The target is a peroxiredoxin from Bacteroidota: MSLQKGDKAPDFKLFNTEKKEVSLEDFKGKNLIIHFFPLAFTGVCTTQLCTMRDNIEYYTRLNAEVLGVSIDSIFSLGKFRSEQNYTFDLLSDFNKKMIQDYGVFCENFVFGMNGVAKRAAFVIDKDGTIQYAEVLESAGNLPDFGAIKATLESL

The starting design is a 94-residue helical minibinder: GEDEVEKEMAKEYFQEQLKLFKELIEKPTNPEFYEELKIMLKQFKMMAEGNPEVAKKLKEMIKKAKNLPKEELLELFKKAYEVMEEFVKEVMKQ

Predicted structure:
Amino acid sequence: MSLQKGDKAPDFKLFNTEKKEVSLEDFKGKNLIIHFFPLAFTGVCTTQLCTMRDNIEYYTRLNAEVLGVSIDSIFSLGKFRSEQNYTFDLLSDFNKKMIQDYGVFCENFVFGMNGVAKRAAFVIDKDGTIQYAEVLESAGNLPDFGAIKATLESL
Amino acid sequence: GEDEVEKEMAKEYFQEQLKLFKELIEKPTNPEFYEELKIMLKQFKMMAEGNPEVAKKLKEMIKKAKNLPKEELLELFKKAYEVMEEFVKEVMKQ
């Protein structure tokens, strides 16, 4: 069943690239933008995350934090984050629990890979309620950053 | 279309992971790199899930890495690299 506006955001507890645990509870009282992407080091995910990086000051003014999540290991995400100079956390969902709980699990990805994250974006408000949910079925498409912006401005 | 986008994405990813693993092997002087290589080995198994023969080999190597003395781990990782280099080469033909 797909998550939608009004749903309580599922919990998560994952390691960031500095080997520190990050959970939904850490963002209580702040808006949270979560971006899911299939695989690090690829062109579309780089465009997605660079757009987040380039807007970070705007998100901060709207009391919003940003996270990127994929099934990559914390080592691979650390290299990706460093090479691209991202200033927000990337979380490793290596065990694929969060992508299942958020309904973004892509079964039977190419070459027989079992389960990557679909590209997706969620906005979670200060109380942990989903205010925007976009799950993309095509890995080549980007989330609607304009809609994300409009959602944040309405909170 | 969309299958082609996903295949190209996966090919980029596989090549980058292979490159990163090789770079770690080439810096073998620090005990912490063994834990990074063990993590990458599990990531290799995930990448190769669609090839049962390769996945089985990687699963066995992951088990060995848990119990193998440090002085033997580098040779295990070099063998894992060779397995994955051949796997990625075959993926690139598709």

The target's site is mostly loops, with helix residues such as Phe75, Ser76 and Glu83 alongside, and it mixes greasy, polar and charged side chains. All structures and binding outcomes here are computed predictions, not laboratory measurements.

Each variant mutates the baseline, the best binder so far, and is compared with it.

## F14I

Q: Could F14I give the binder a tighter hold?

A: No, the predicted hold is looser. In binder helix 1, Phe14 rests against target Phe111 and Met113, whereas isoleucine only grazes Met113. The smaller side chain probably cannot span this hydrophobic patch.

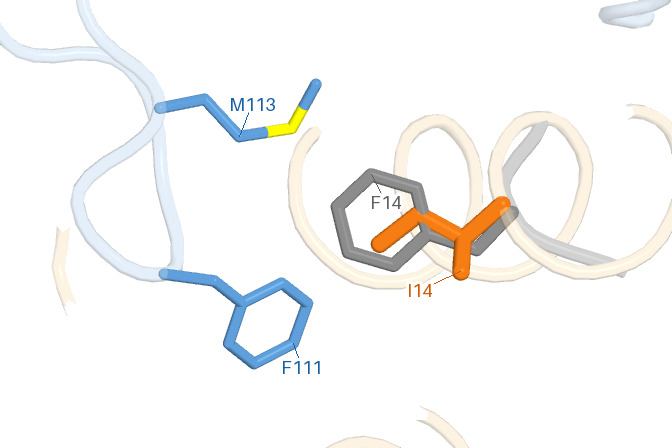
F14I beside target Phe111 and Met113, with the old side chain gray, the new one orange and target residues blue. Each close-up shows one of several predicted models, with close polar atoms joined by dashes; the text counts only contacts that most of the models share.

## E49R

Q: Does E49R strengthen binding?

A: No, predicted binding stays roughly where it was. Glu49, in a binder loop, forms a salt bridge with target Lys96 and a hydrogen bond to the Asn114 backbone. Arginine bonds to the target's Gly112 backbone instead and lies against Asn114, apparently an even trade.

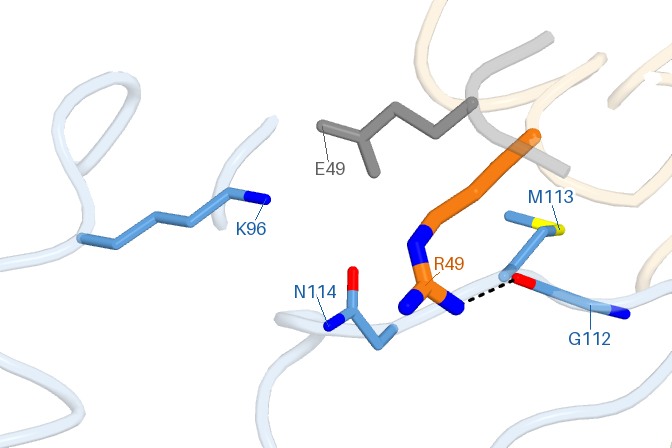
E49R with target Lys96, Gly112, Met113 and Asn114.

## Q94M

Q: Does Q94M compromise binding relative to the baseline?

A: No, it is predicted to match it. The binder's last residue touches target Phe111 either way, and the greasier methionine finds no new partner.

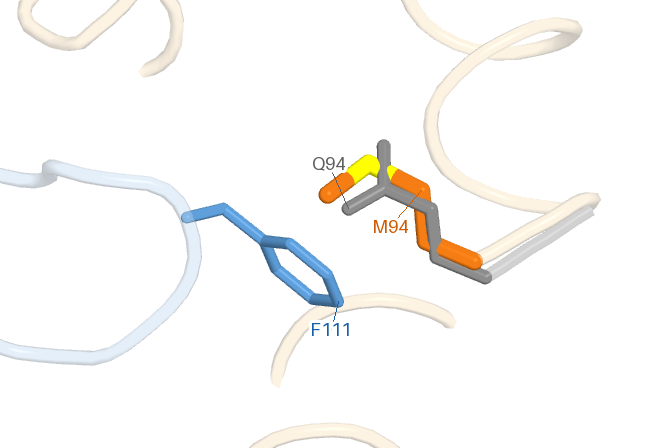
Q94M with target Phe111.

## Q43H

Q: Is Q43H a help, a hindrance, or neither?

A: A hindrance to predicted binding. In binder helix 2, Gln43 hydrogen-bonds to target Ser73 and Ser76. Histidine gives up those bonds for one to the target's Ile71 backbone and presses against Asp72 and Phe94. A rigid ring may fit here less well than a flexible chain.

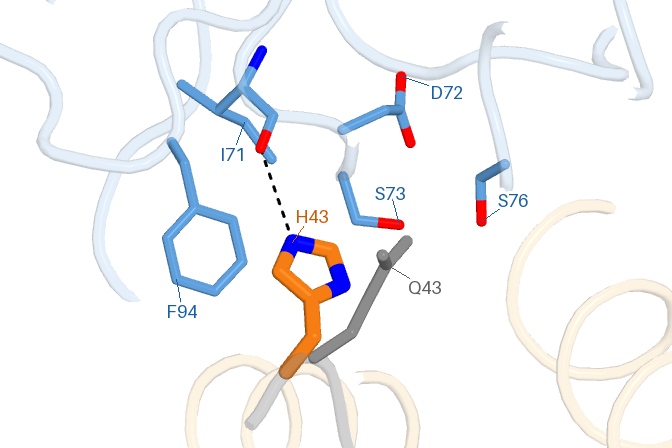
Q43H with target Ile71, Asp72, Ser73, Ser76 and Phe94.

## D3L and Q43Y

Q: Could D3L with Q43Y tighten the hold?

A: No, the modelled hold loosens. Position 3 in binder helix 1 only brushes target Val110, before and after. Binder Tyr43 leans on target Ser73 and Phe94 without glutamine's hydrogen bonds. The ring is the likelier cause, though this variant cannot separate the mutations.

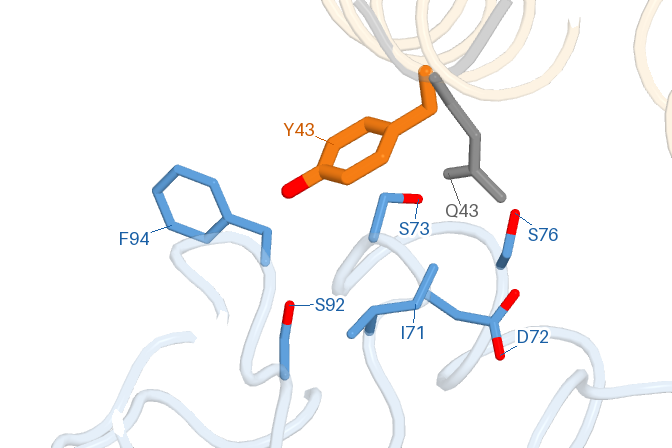
Q43Y with target Ile71, Asp72, Ser73, Ser76 and Phe94.

## M40I and Q43H

Q: Do M40I and Q43H together strengthen binding?

A: No, computed binding gets weaker. In binder helix 2, Ile40 keeps methionine's contact with target Phe75, while His43 again bonds to the target's Ile71 backbone in place of the serines. M40I does not rescue Q43H.

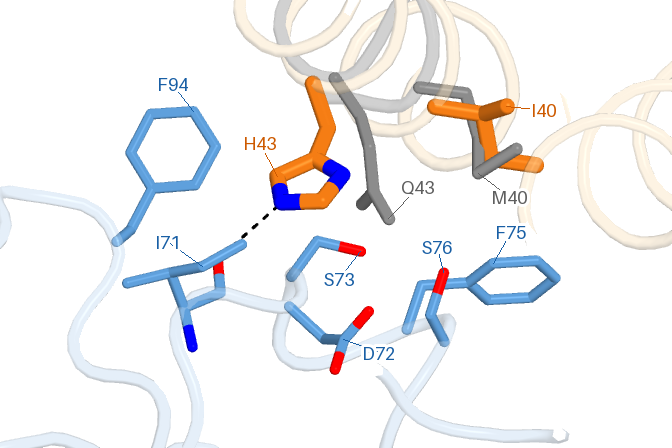
M40I and Q43H with target Ile71, Ser73, Phe75, Ser76 and Phe94.

## E16K

Q: Does E16K compromise binding?

A: No, it is a predicted improvement. Glu16 in binder helix 1 lies against target Phe41, close to the negative charge of target Glu83. Lysine keeps the Phe41 contact and forms a salt bridge with Glu83. Turning repulsion into attraction probably explains the gain, and E16K is carried forward into the baseline.

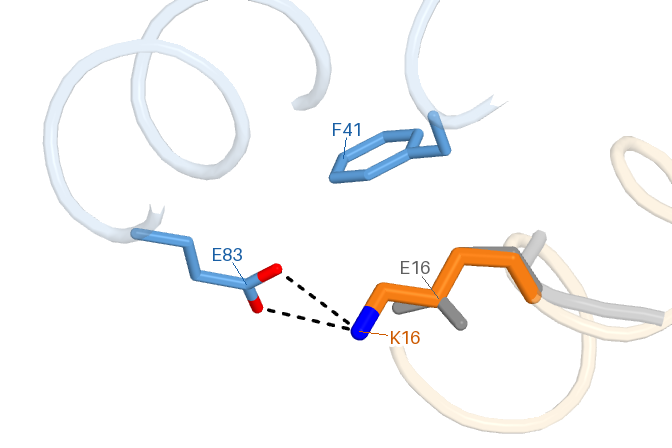
E16K with target Phe41 and Glu83.

## K7Q

Q: What is the verdict on K7Q: help, hindrance, or neither?

A: Neither, by prediction. In binder helix 1, both lysine and glutamine lie along target Val110 and Phe111, suggesting that this contact does not need the charge.

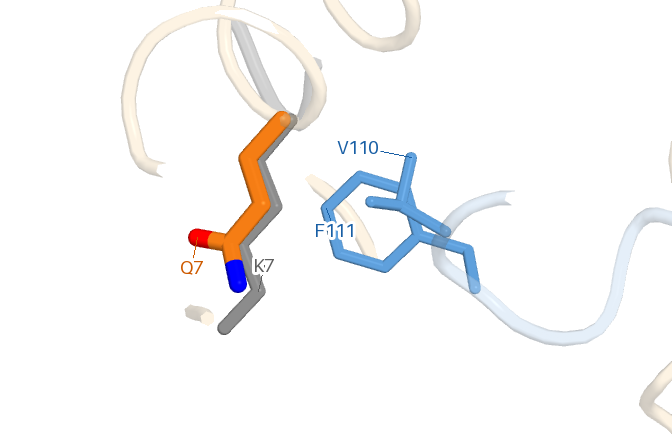
K7Q with target Val110 and Phe111.

## V91F

Q: Could V91F give a tighter hold?

A: No, a looser hold is expected. Position 91 in binder helix 4 meets target Phe111 with either side chain, but binder Lys11 now loses its contact with that ring. The extra bulk may disturb an already snug arrangement.

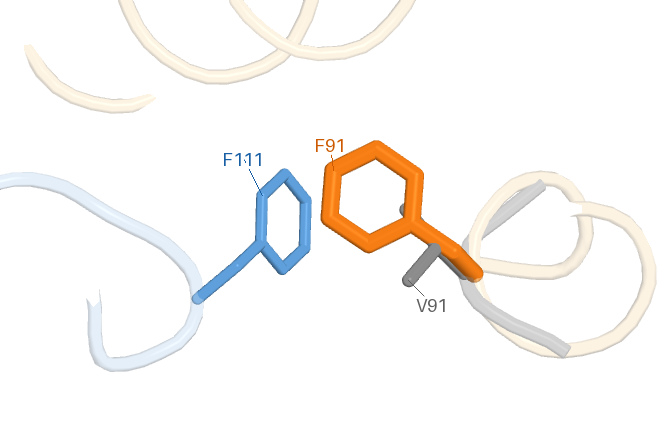
V91F with target Phe111.

## Q43V

Q: Does Q43V strengthen the binder's grip?

A: No, the computed grip is similar. Valine still touches target Phe94 but cannot hydrogen-bond to Ser73 or Ser76. Losing those bonds is therefore unlikely to explain the histidine and tyrosine results on its own, and ring shape or bulk is the more plausible problem.

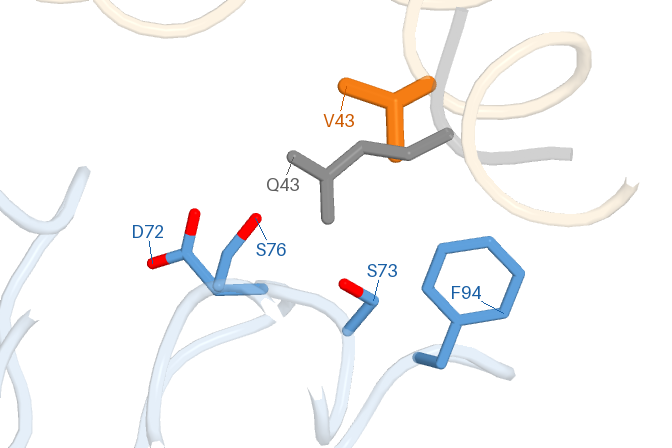
Q43V with target Asp72, Ser73, Ser76 and Phe94.

## M46V

Q: Does M46V compromise binding relative to the baseline?

A: No, predicted binding is about equal. Met46 in binder helix 2 reaches target Ile71 and Phe94, while the shorter valine reaches only Phe94. The Ile71 contact seems dispensable.

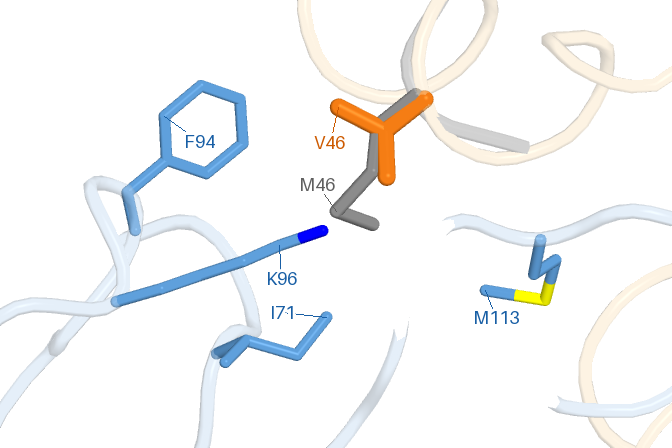
M46V with target Ile71, Phe94, Lys96 and Met113.

## E12L

Q: Does E12L help binding, hinder it, or neither?

A: Neither, as modelled. Glu12 in binder helix 1 touches target Thr42, whereas leucine finds no lasting partner. A new hydrogen bond from binder Glu2 to target Ser138 may offset the loss.

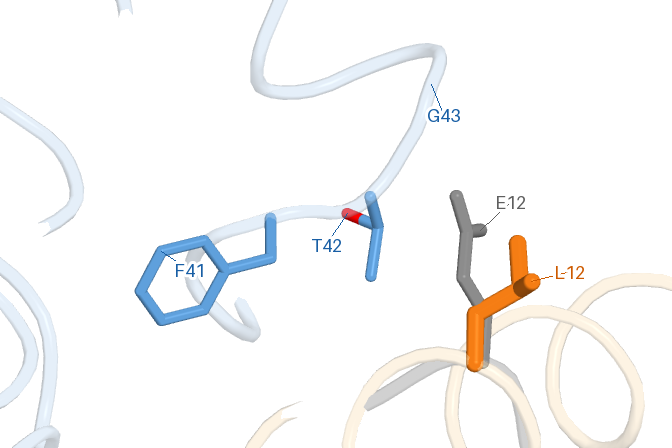
E12L with target Phe41, Thr42 and Gly43.

## M40H and Q43E

Q: Could M40H with Q43E tighten the hold?

A: Yes, the predicted hold is tighter. Binder Met40 rests on target Phe75, while His40 only skims Ser73, Phe75 and Ser76. Binder Glu43 keeps glutamine's bonds to the target serines and its contact with Phe94, despite sitting near the like-charged Asp72. Elsewhere, binder Glu6 gains a hydrogen bond to the target's Ala139 backbone, and binder Tyr13 reaches target Phe41.

A carboxylate may accept the serines' hydrogen bonds better than an amide does, but neither mutation is tested alone, so the credit belongs to the pair. Both join the baseline.

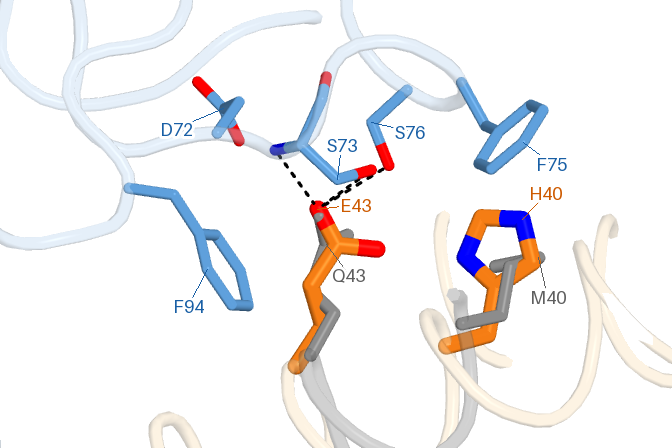
M40H and Q43E with target Asp72, Ser73, Phe75, Ser76 and Phe94.

## E6Q and Y13H

Q: Do E6Q and Y13H strengthen binding?

A: No, modelled binding stays about level. In binder helix 1, Gln6 remains against target Phe109 and Val110, but its hydrogen bond moves from the backbone of Ala139 to that of Val110. Binder His13 stays on target Leu39, loses Phe41 and the bond to Asp72, and bonds to the Ala40 backbone. New bonds from binder Glu2 to target Ser138 and Ala139 may help balance these exchanges.

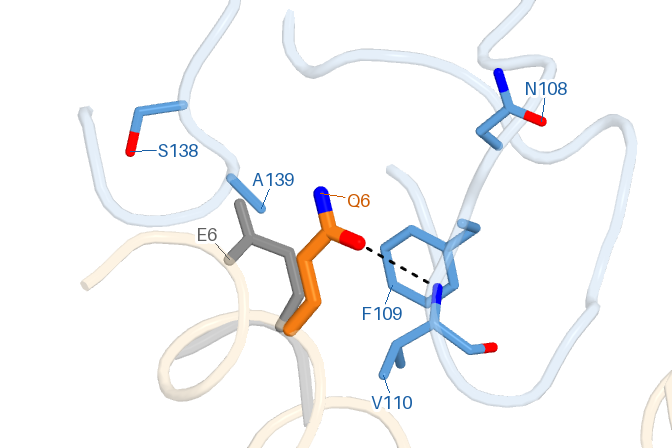
E6Q with target Phe109, Val110, Ser138 and Ala139.

## I39R

Q: Does I39R compromise binding?

A: Yes, predicted binding suffers. Ile39 in binder helix 2 sits against target Phe75, whereas arginine makes no stable contact with the target. Binder Leu24 now touches Phe75, but apparently cannot make up for the lost hydrophobic contact.

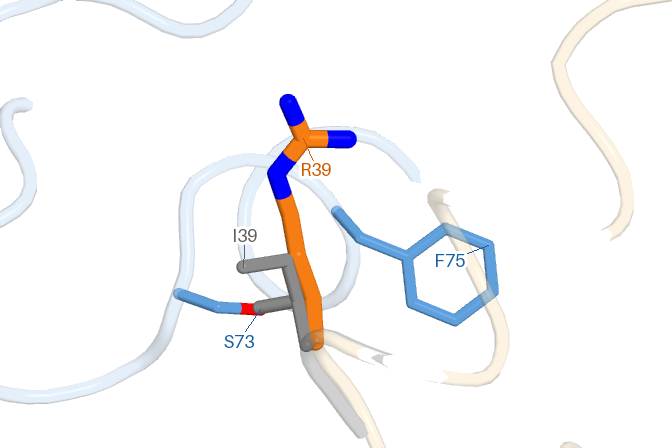
I39R with target Ser73 and Phe75.

## The final design

The best design carries E16K, M40H and Q43E, and is predicted to bind far better than the start: GEDEVEKEMAKEYFQKQLKLFKELIEKPTNPEFYEELKIHLKEFKMMAEGNPEVAKKLKEMIKKAKNLPKEELLELFKKAYEVMEEFVKEVMKQ

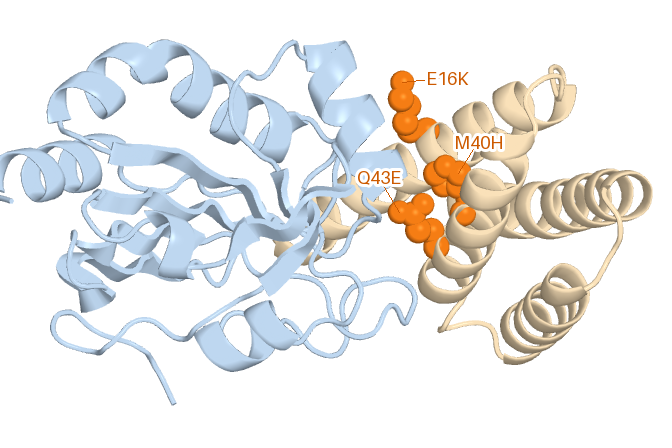
The final complex, with the target pale blue, the binder pale orange and the mutated side chains as orange spheres.

## What this target wants

The predictions favor well-fitted hydrophobic side chains against the target's aromatic rings: binder Phe14 and Val91 at Phe111, and binder Ile39 at Phe75. They also favor a positive charge at binder position 16, opposite target Glu83. At the target's Ser73 and Ser76, the best arrangement seen is a slim hydrogen-bond acceptor, binder Glu43, together with His40. Binder Met9, Gln17 and Leu20 also line the interface but are untested.

Binder positions 7, 12, 46, 49 and 94 tolerate the mutations tried, as do 6 and 13 together. The predictions argue against a ring at 43, a negative charge at 16, shrinking Phe14 to isoleucine, enlarging Val91 to phenylalanine, and replacing Ile39 with a charged arginine.